# Mutating a nanobody against a Listeria DUF1433 protein

The starting design was a nanobody (VHH) set against the helical surface of a DUF1433 domain-containing protein from Listeria booriae. Every structure and outcome described here was computed from models of the interface, not measured.

Target sequence: MHNKNVEEEAYWDKQKERITLFLKYNYEGVDKITFEDTYKLPTGTVGIDGYVNDDKELDFSADIDSGMNFEAGGSTSAKLADMSKKEYRVKKKTVSDILKENNSINN

Starting nanobody: QVQLVESGGGLVQAEGSLRLSCLVSGDIDDDYSLGWYRQAPGKQREFVARIFVADITDYADSVRGRFTISKDNSKKTLYLQMGSLQPEDTAVYYCRLLQSPIYWGQGTQVTVSS

The two are predicted to dock like this:
């Protein structure tokens, strides 16, 4: 028997961890992340809104292409964008690239 | 397959300290993070702390400033240094590896007496 609620919870748990890594790696001073509502666009893109450091002006939307894991898509408020690390102001590092360049405990 | 084995739990007085360990063995995918969760009697399992690649860490508000997560790649071991322990920290603590699939350890009991 297939349990859709368990699979959906696991999917978003994984995406939230990927978004957390992305934000903390690419931005200075990101300490706490609060996730809000999920959404689905007509194109099949899914995503989740949130904000950092208990400041709703430091908000983001994280977009995920259909059938994919979160990488770098979406948008940030201007205030959050101002917290970008110098080297990532123009282009953020994707979650996959972060993971490839920074080995796990197994390696 | 992956195995996670927790140790270091026990009974401790309030304001005391403990260090939990999680030994990680088996074949691990490159796409993962390691973390600690806990479950008190009658409550849902809750996030405590996680560590990503590049030593990026994340903590639940309830433990921020009191607990420190770390890892030793050479020993394939995840640690949780718990300080300023209070009775509300009493729970079974679980090590978790997030990959596909998610792996959990068996848990280690931490009991904080008042």
């Amino acid at each position: 028997m297939h349990n859709k609620n368990v699979e959906e919870e696991a999917y978003w748990d994984k995406q939230k961890e990927r978004i957390t890594l992305f934000l903390k790696y690419n931005y200075e001073g990101v300490d706490k992340i609060t996730f809000e509502d999920t959404y689905k666009l007509p194109t099949g893109t899914v995503g989740i809104d949130g904000y950092v450091n208990d400041d709703k002006e430091l908000d983001f939307s994280a977009d995920i292409d259909s059938g994919m894991n979160f990488e770098a898509g979406g948008s940030t408020s201007a205030k959050l964008a101002d917290m970008s690390k110098k080297e990532y102001r123009v282009k953020k590092k994707t979650v996959s690239d972060i993971l490839k360049e920074n080995n796990s405990i197994n390696n | 397959q992956v195995q996670l084995v927790e140790s270091g739990g026990g009974l401790v007085q309030a304001e005391g300290s403990l260090r939990l360990s999680c030994l990680v063995s088996g074949d691990i995918d490159d796409d993962y993070s390691l973390g600690w969760y806990r479950q008190a009697p009658g409550k849902q399992r809750e996030f405590v702390a996680r560590i990503f690649v590049a030593d990026i860490t994340d903590y639940a508000d309830s433990v921020r400033g009191r607990f420190t997560i770390s890892k030793d790649n050479s020993k394939k071991t995840l640690y949780l240094q718990m300080g300023s322990l209070q009775p509300e920290d009493t729970a079974v603590y679980y090590c978790r590896l997030l990959q596909s699939p998610i792996y959990w350890g068996q848990g280690t009991q931490v009991t904080v007496s008042s």

Numbering runs sequentially along each chain rather than following an antibody scheme. The nanobody's CDR2 lay across a hydrophobic patch around target L21 and L99, while its R50 and R96 formed salt bridges with target E17. CDR1 reached the target's C-terminal tail. Each variant was built on and compared with the baseline, the best design up to that point.

## 1. V53Q and D58Y

In CDR2, V53 rested against target I98, L99 and N102, while D58 lay along target T20 and formed a salt bridge with K24. Replacing both was expected to hurt badly, and the variant had no reliable placement. Putting a polar amide on a hydrophobic patch or removing a charge pair could each explain this.

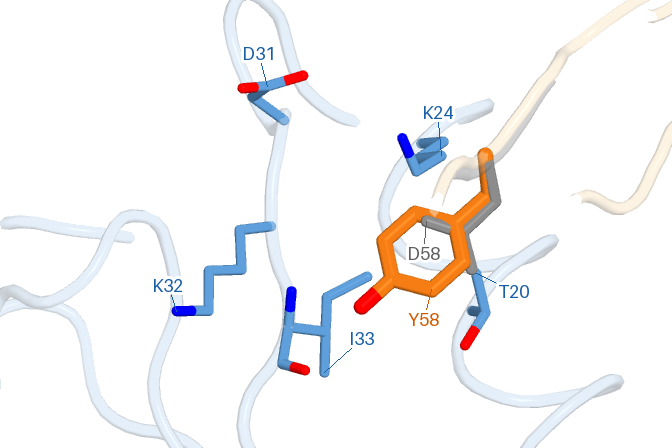
D58Y overlaid on the baseline pose near target T20 and K24, with the old side chain gray, the new one orange and target residues blue. Dashes in these pictures mark polar contacts in a single prediction; a bond that most other predictions lack is treated as absent in the text.

## 2. D30S and A54G

D30 in CDR1 hydrogen-bonded to target N107, and A54 in CDR2 grazed target Y25 and N102. These mutations were expected to hurt. S30 touched target N103 instead, and G54 only brushed N102. Nanobody I28 gained contact with target I105, while Y32 lost target S104. The missing hydrogen bond or glycine's flexibility may have been responsible.

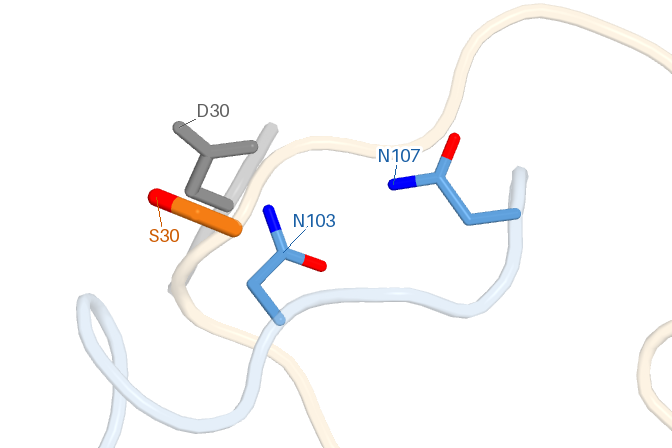
D30S beside target N103 and N107.

## 3. G26R and V53I

G26 in CDR1 skimmed target N106, and V53 sat on the hydrophobic patch. The expectation was that this pair would hurt. I53 kept valine's partners and R26 found no consistent one, but the pose shifted. Nanobody D31 lost its salt bridge to target R18, and Y32 lost both target S104 and its hydrogen bond to the I105 backbone. Either larger side chain might have caused the shift.

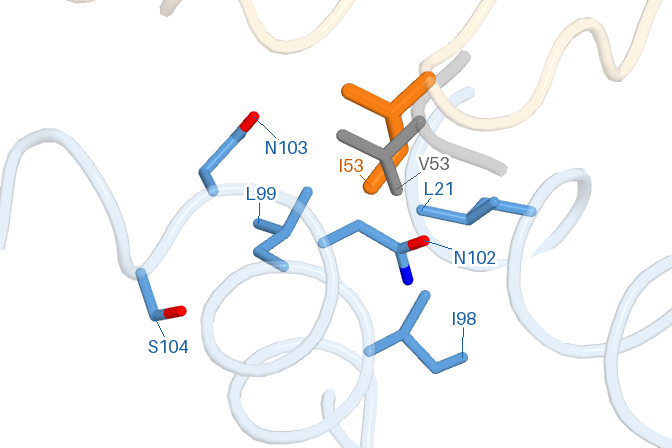
V53I among target I98, L99 and N102.

## 4. F52P and D58L

The ring of F52 in CDR2 covered target E17, T20 and L21, and D58 paired with target K24. This variant was expected to hurt severely, and its position on the target was uncertain. Proline lacks the broad aromatic face and restricts the backbone, while leucine cannot form a salt bridge, so both were plausible culprits.

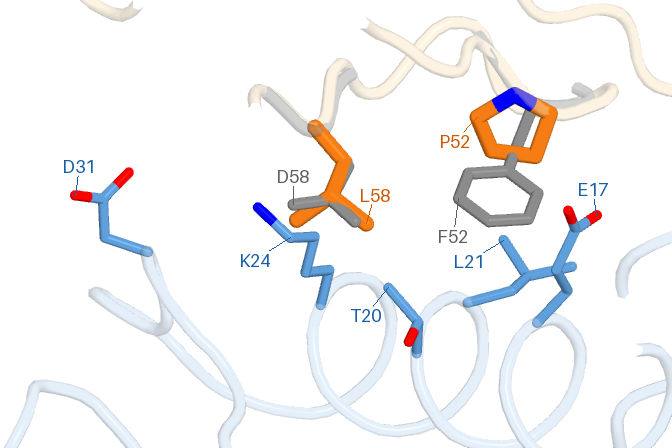
F52P and D58L overlaid on the baseline pose near target E17, L21 and K24.

## 5. I28L and L98Y

I28 in CDR1 touched target N106, and L98 in CDR3 leaned on target K14 and E17. Together the mutations were expected to hurt a great deal, leaving no dependable model of the complex. A rigid ring may have fitted poorly between those charged side chains, though I28L could also have contributed.

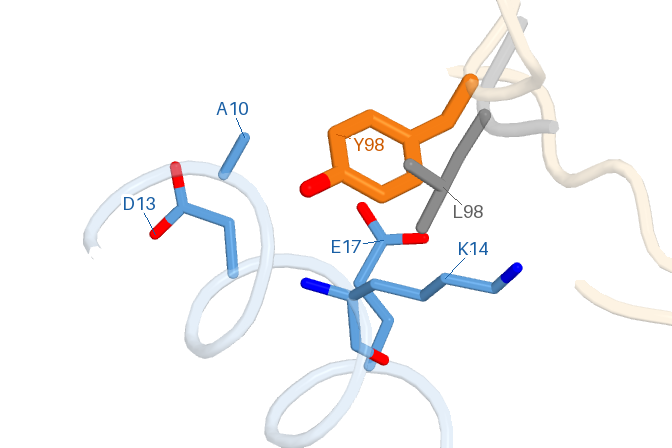
L98Y near target D13, K14 and E17.

## 6. F52H and V53N

F52 and V53 were neighbors that contacted target L21 and L99, respectively. Mutating them this way was expected to hurt heavily, and no convincing binding mode emerged. Both replacements were more polar, which probably suited the two leucines poorly.

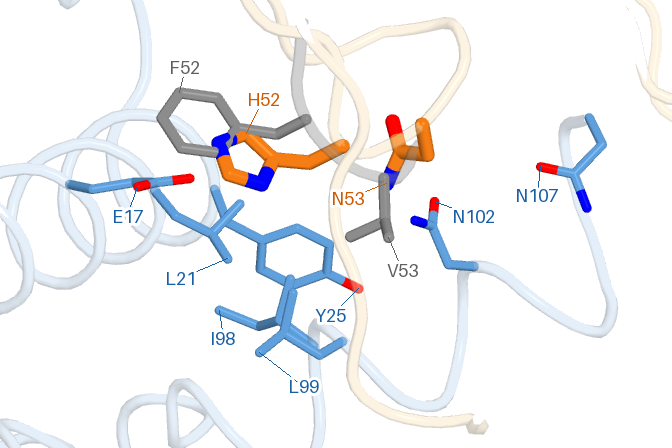
F52H and V53N near target L21, I98 and L99.

## 7. D29L and S100R

D29 in CDR1 only brushed target S104, as S100 in CDR3 did target K14. The pair was expected to hurt greatly, and the nanobody could not be placed with confidence. Such faint original contacts do not explain the result, although arginine may have been repelled by target K14.

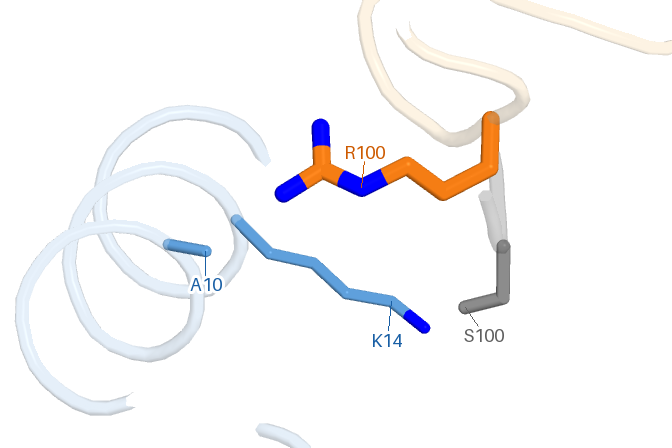
S100R overlaid on the baseline pose near target A10 and K14.

## 8. Y32R and S33R

In CDR1, Y32 lay against target S104 and I105 and hydrogen-bonded to the I105 backbone, while S33 hydrogen-bonded to target E17. Installing arginine at both was expected to hurt badly, with no trustworthy pose. The long cations may have been crowded, or repelled by target K14 and R18.

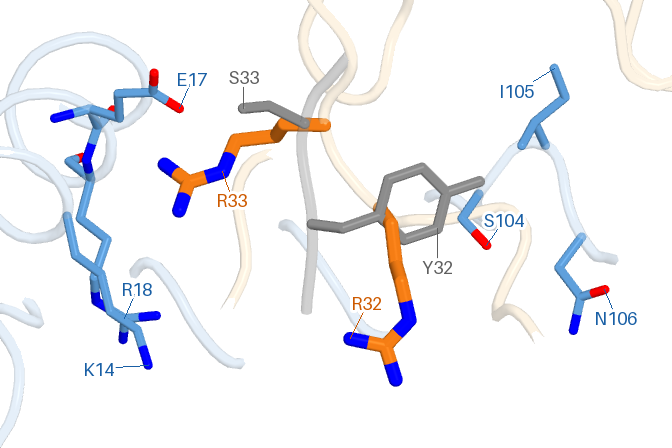
Y32R and S33R overlaid on the baseline pose near target K14, E17, R18 and I105.

## 9. F52V and V53L

F52 spanned target E17, T20 and L21, and V53 met target I98, L99 and N102. These hydrophobic replacements were expected to hurt severely, and the docking became uncertain. Shrinking one residue while enlarging its neighbor probably spoiled the fit, suggesting that shape mattered here as well as hydrophobicity.

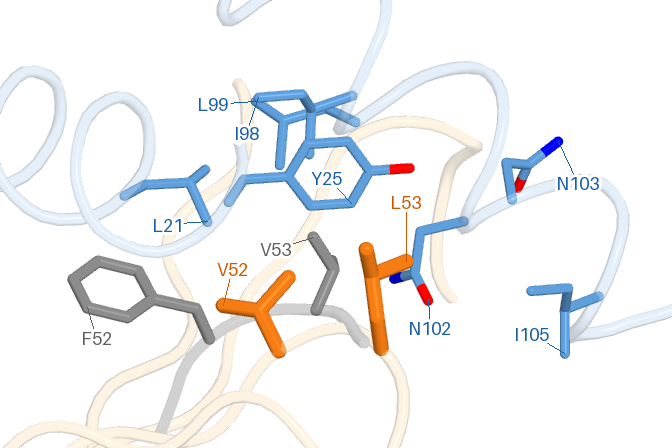
F52V and V53L near target L21, I98 and L99.

## 10. Y32L and F52Y

Y32 held the target's tail at S104 and I105, and F52 covered target L21. The computed complex lost its defined pose, and the variant was expected to hurt a great deal. Leucine gave up a ring and a hydroxyl at position 32, while tyrosine added a hydroxyl that position 52 may have had no room for. Their effects could not be separated.

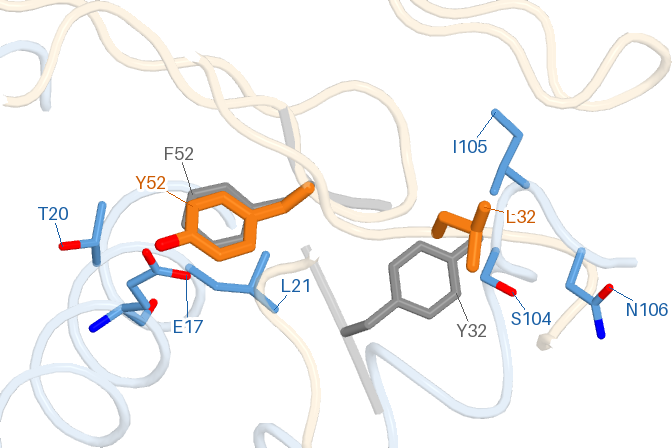
Y32L and F52Y overlaid on the baseline pose near target E17, L21 and I105.

## 11. I28W and R50L

I28 contacted target N106, and R50 in CDR2 formed a salt bridge with target E17. This variant was expected neither to help nor to hurt, so the baseline stayed. The nanobody adopted a different pose, with L50 against target L99 and W28 without a regular partner. The tie therefore did not show that R50 was dispensable in the original arrangement.

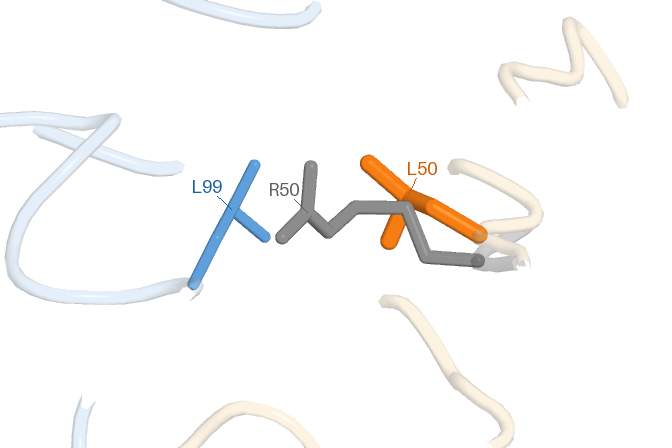
R50L near target L99, with the earlier nanobody overlaid on the variant's pose.

## 12. S33Y and V53N

S33 hydrogen-bonded to target E17, and V53 rested on target I98 and L99. Changing both was expected to hurt. The nanobody bound in another modelled orientation, where Y33 met target L41 and N53 made no lasting contact. A bulky ring at 33 or an amide at 53 may have made the original site less favorable.

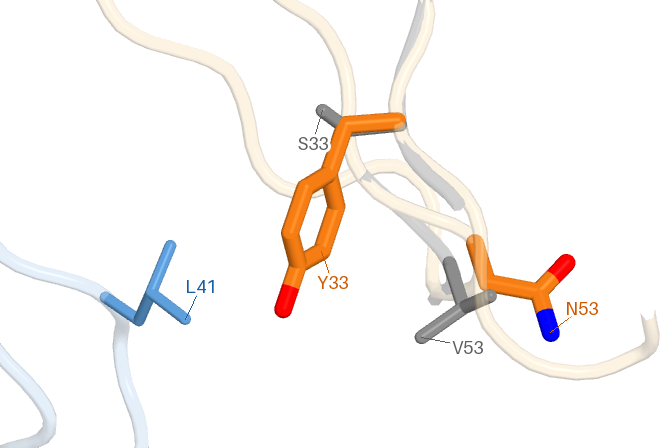
S33Y and V53N with target L41, the earlier nanobody overlaid on the variant's pose.

## 13. D29S and L98R

D29 made a glancing contact with target S104, and L98 lay against target K14 and E17. These mutations were expected to help, and both entered the new baseline. S29 had no consistent partner. R98 kept leucine's contacts and added a salt bridge to target E17, despite lying near the like-charged K14. That bridge was a likely source of the gain, although D29S was never tested alone.

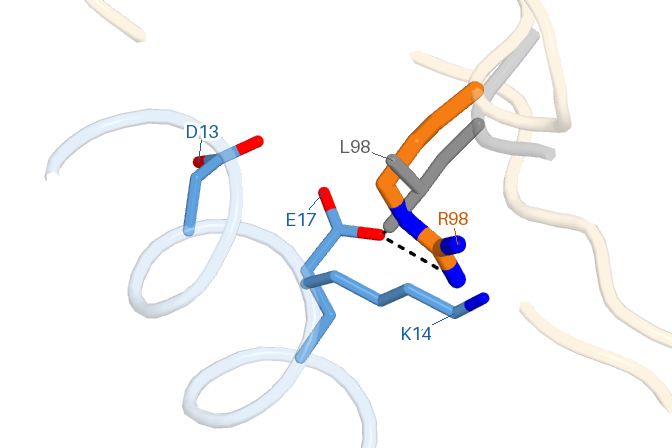
L98R near target D13, K14 and E17.

## 14. A54G and S100R

In the new baseline, A54 nestled against target Y25 and N102, while S100 still skimmed target K14. The combination was expected to hurt greatly and gave no reliable pose. Each mutation had appeared in an earlier losing pair, consistent with a useful methyl group at 54 and an unwelcome arginine at 100.

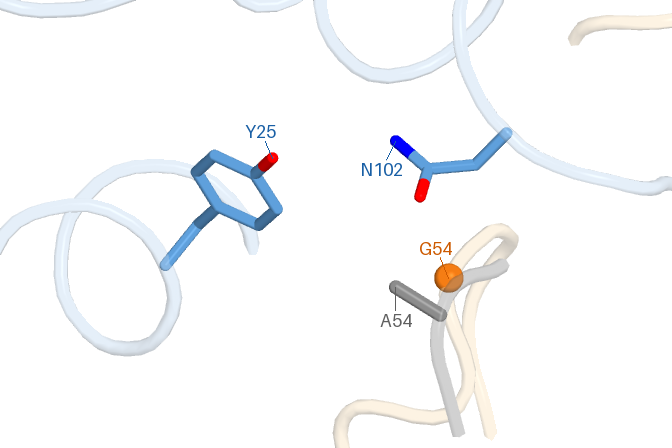
A54G overlaid on the baseline pose near target Y25 and N102.

## 15. S33R and D58R

S33 supplied a hydrogen bond to target E17, and D58 a salt bridge to target K24. With both turned to arginine, the variant was expected to hurt severely, and its placement was unresolved. Reversing the charge at 58 probably replaced attraction with repulsion, and position 33 may have lacked space for a large side chain.

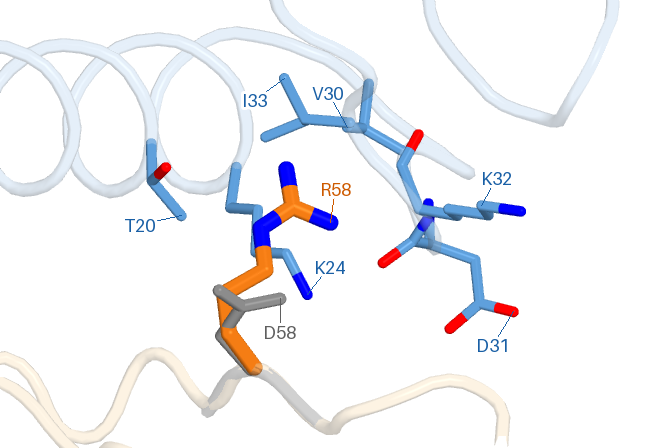
D58R overlaid on the baseline pose near target T20, K24 and K32.

## 16. A54V and R98K

A54 touched target Y25 and N102, and R98 lay against target K14 while pairing with E17. This variant was expected to hurt. V54 met target I98 and N102, and K98 kept the salt bridge but not arginine's packing. Nanobody D31 lost its bridges to target K14 and R18, and F52 lost target T20. Valine may have nudged the interface apart, or lysine may have filled its site less well.

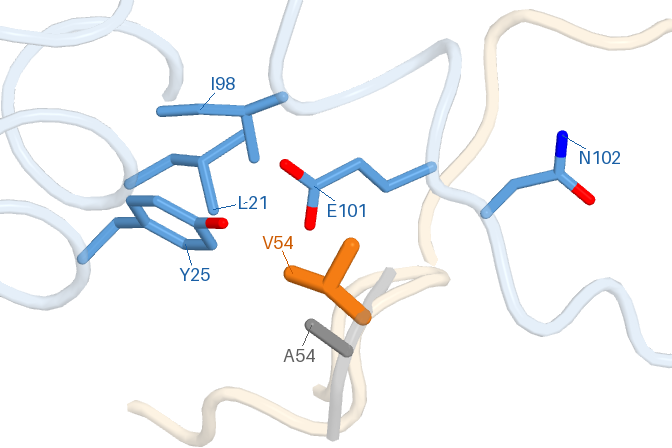
A54V near target Y25, I98 and N102.

## 17. Y32W and P101R

Y32 contacted target S104 and I105, including a backbone hydrogen bond, whereas P101 in CDR3 had no regular partner. The pair was expected to help, and both mutations were kept. W32 hydrogen-bonded to target N103 instead, and R101 made no steady contact. Tryptophan may have suited the start of the tail better, but an indirect effect of P101R on CDR3 was also possible.

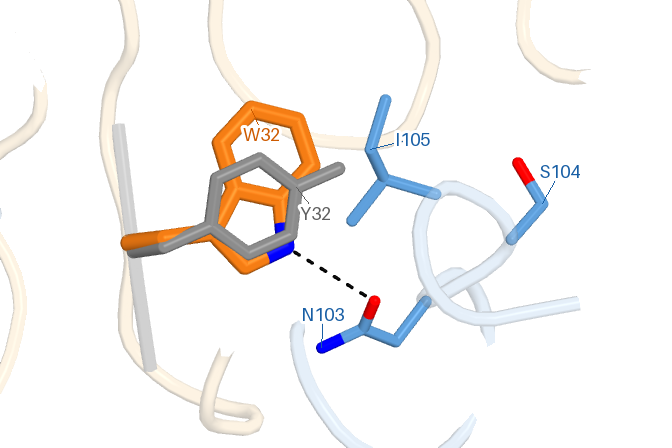
Y32W near target N103, S104 and I105.

## The resulting design

Variant 17 was the best overall, carrying D29S, Y32W, L98R and P101R. Its interface was modelled with confidence, and the mutations together were expected to help greatly relative to the start.

Final nanobody: QVQLVESGGGLVQAEGSLRLSCLVSGDISDDWSLGWYRQAPGKQREFVARIFVADITDYADSVRGRFTISKDNSKKTLYLQMGSLQPEDTAVYYCRLRQSRIYWGQGTQVTVSS

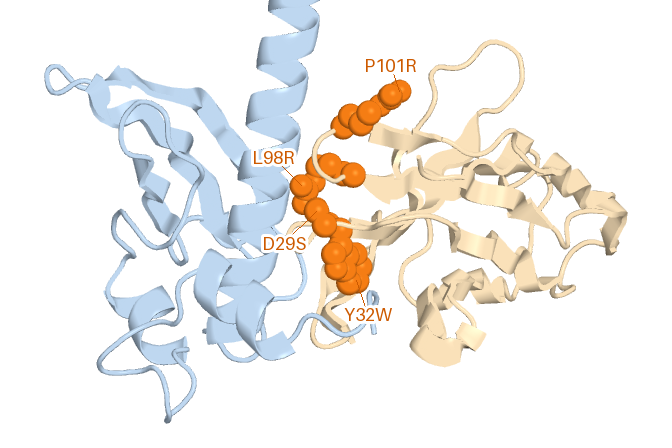
The whole final complex, with the target pale blue, the nanobody pale orange and the side chains that differ from the start as orange spheres.

## What this target wants

The predictions favored a hydrophobic CDR2 core flanked by complementary charges. Nanobody F52, V53, A54 and I56 covered the patch around target L21, Y25 and L99. The preferred shapes were a phenyl ring at 52, a compact branched side chain at 53 and a methyl group at 54.

Around that core, the models favored arginines at 50, 96 and 98 facing target E17, with R96 also reaching target D13 and a small serine at 33 hydrogen-bonding to E17. Acidic side chains matched the basic sites: nanobody D31 met target K14 and R18, D58 met K24, and D61 met K32. Tryptophan at 32 offered a hydrogen bond to target N103.

The predictions argued against reshaping positions 52 to 54 or making them polar, removing the acid at 58, enlarging 33, and placing arginine at 100. Because every variant carried two mutations, these preferences remain inferences about individual positions.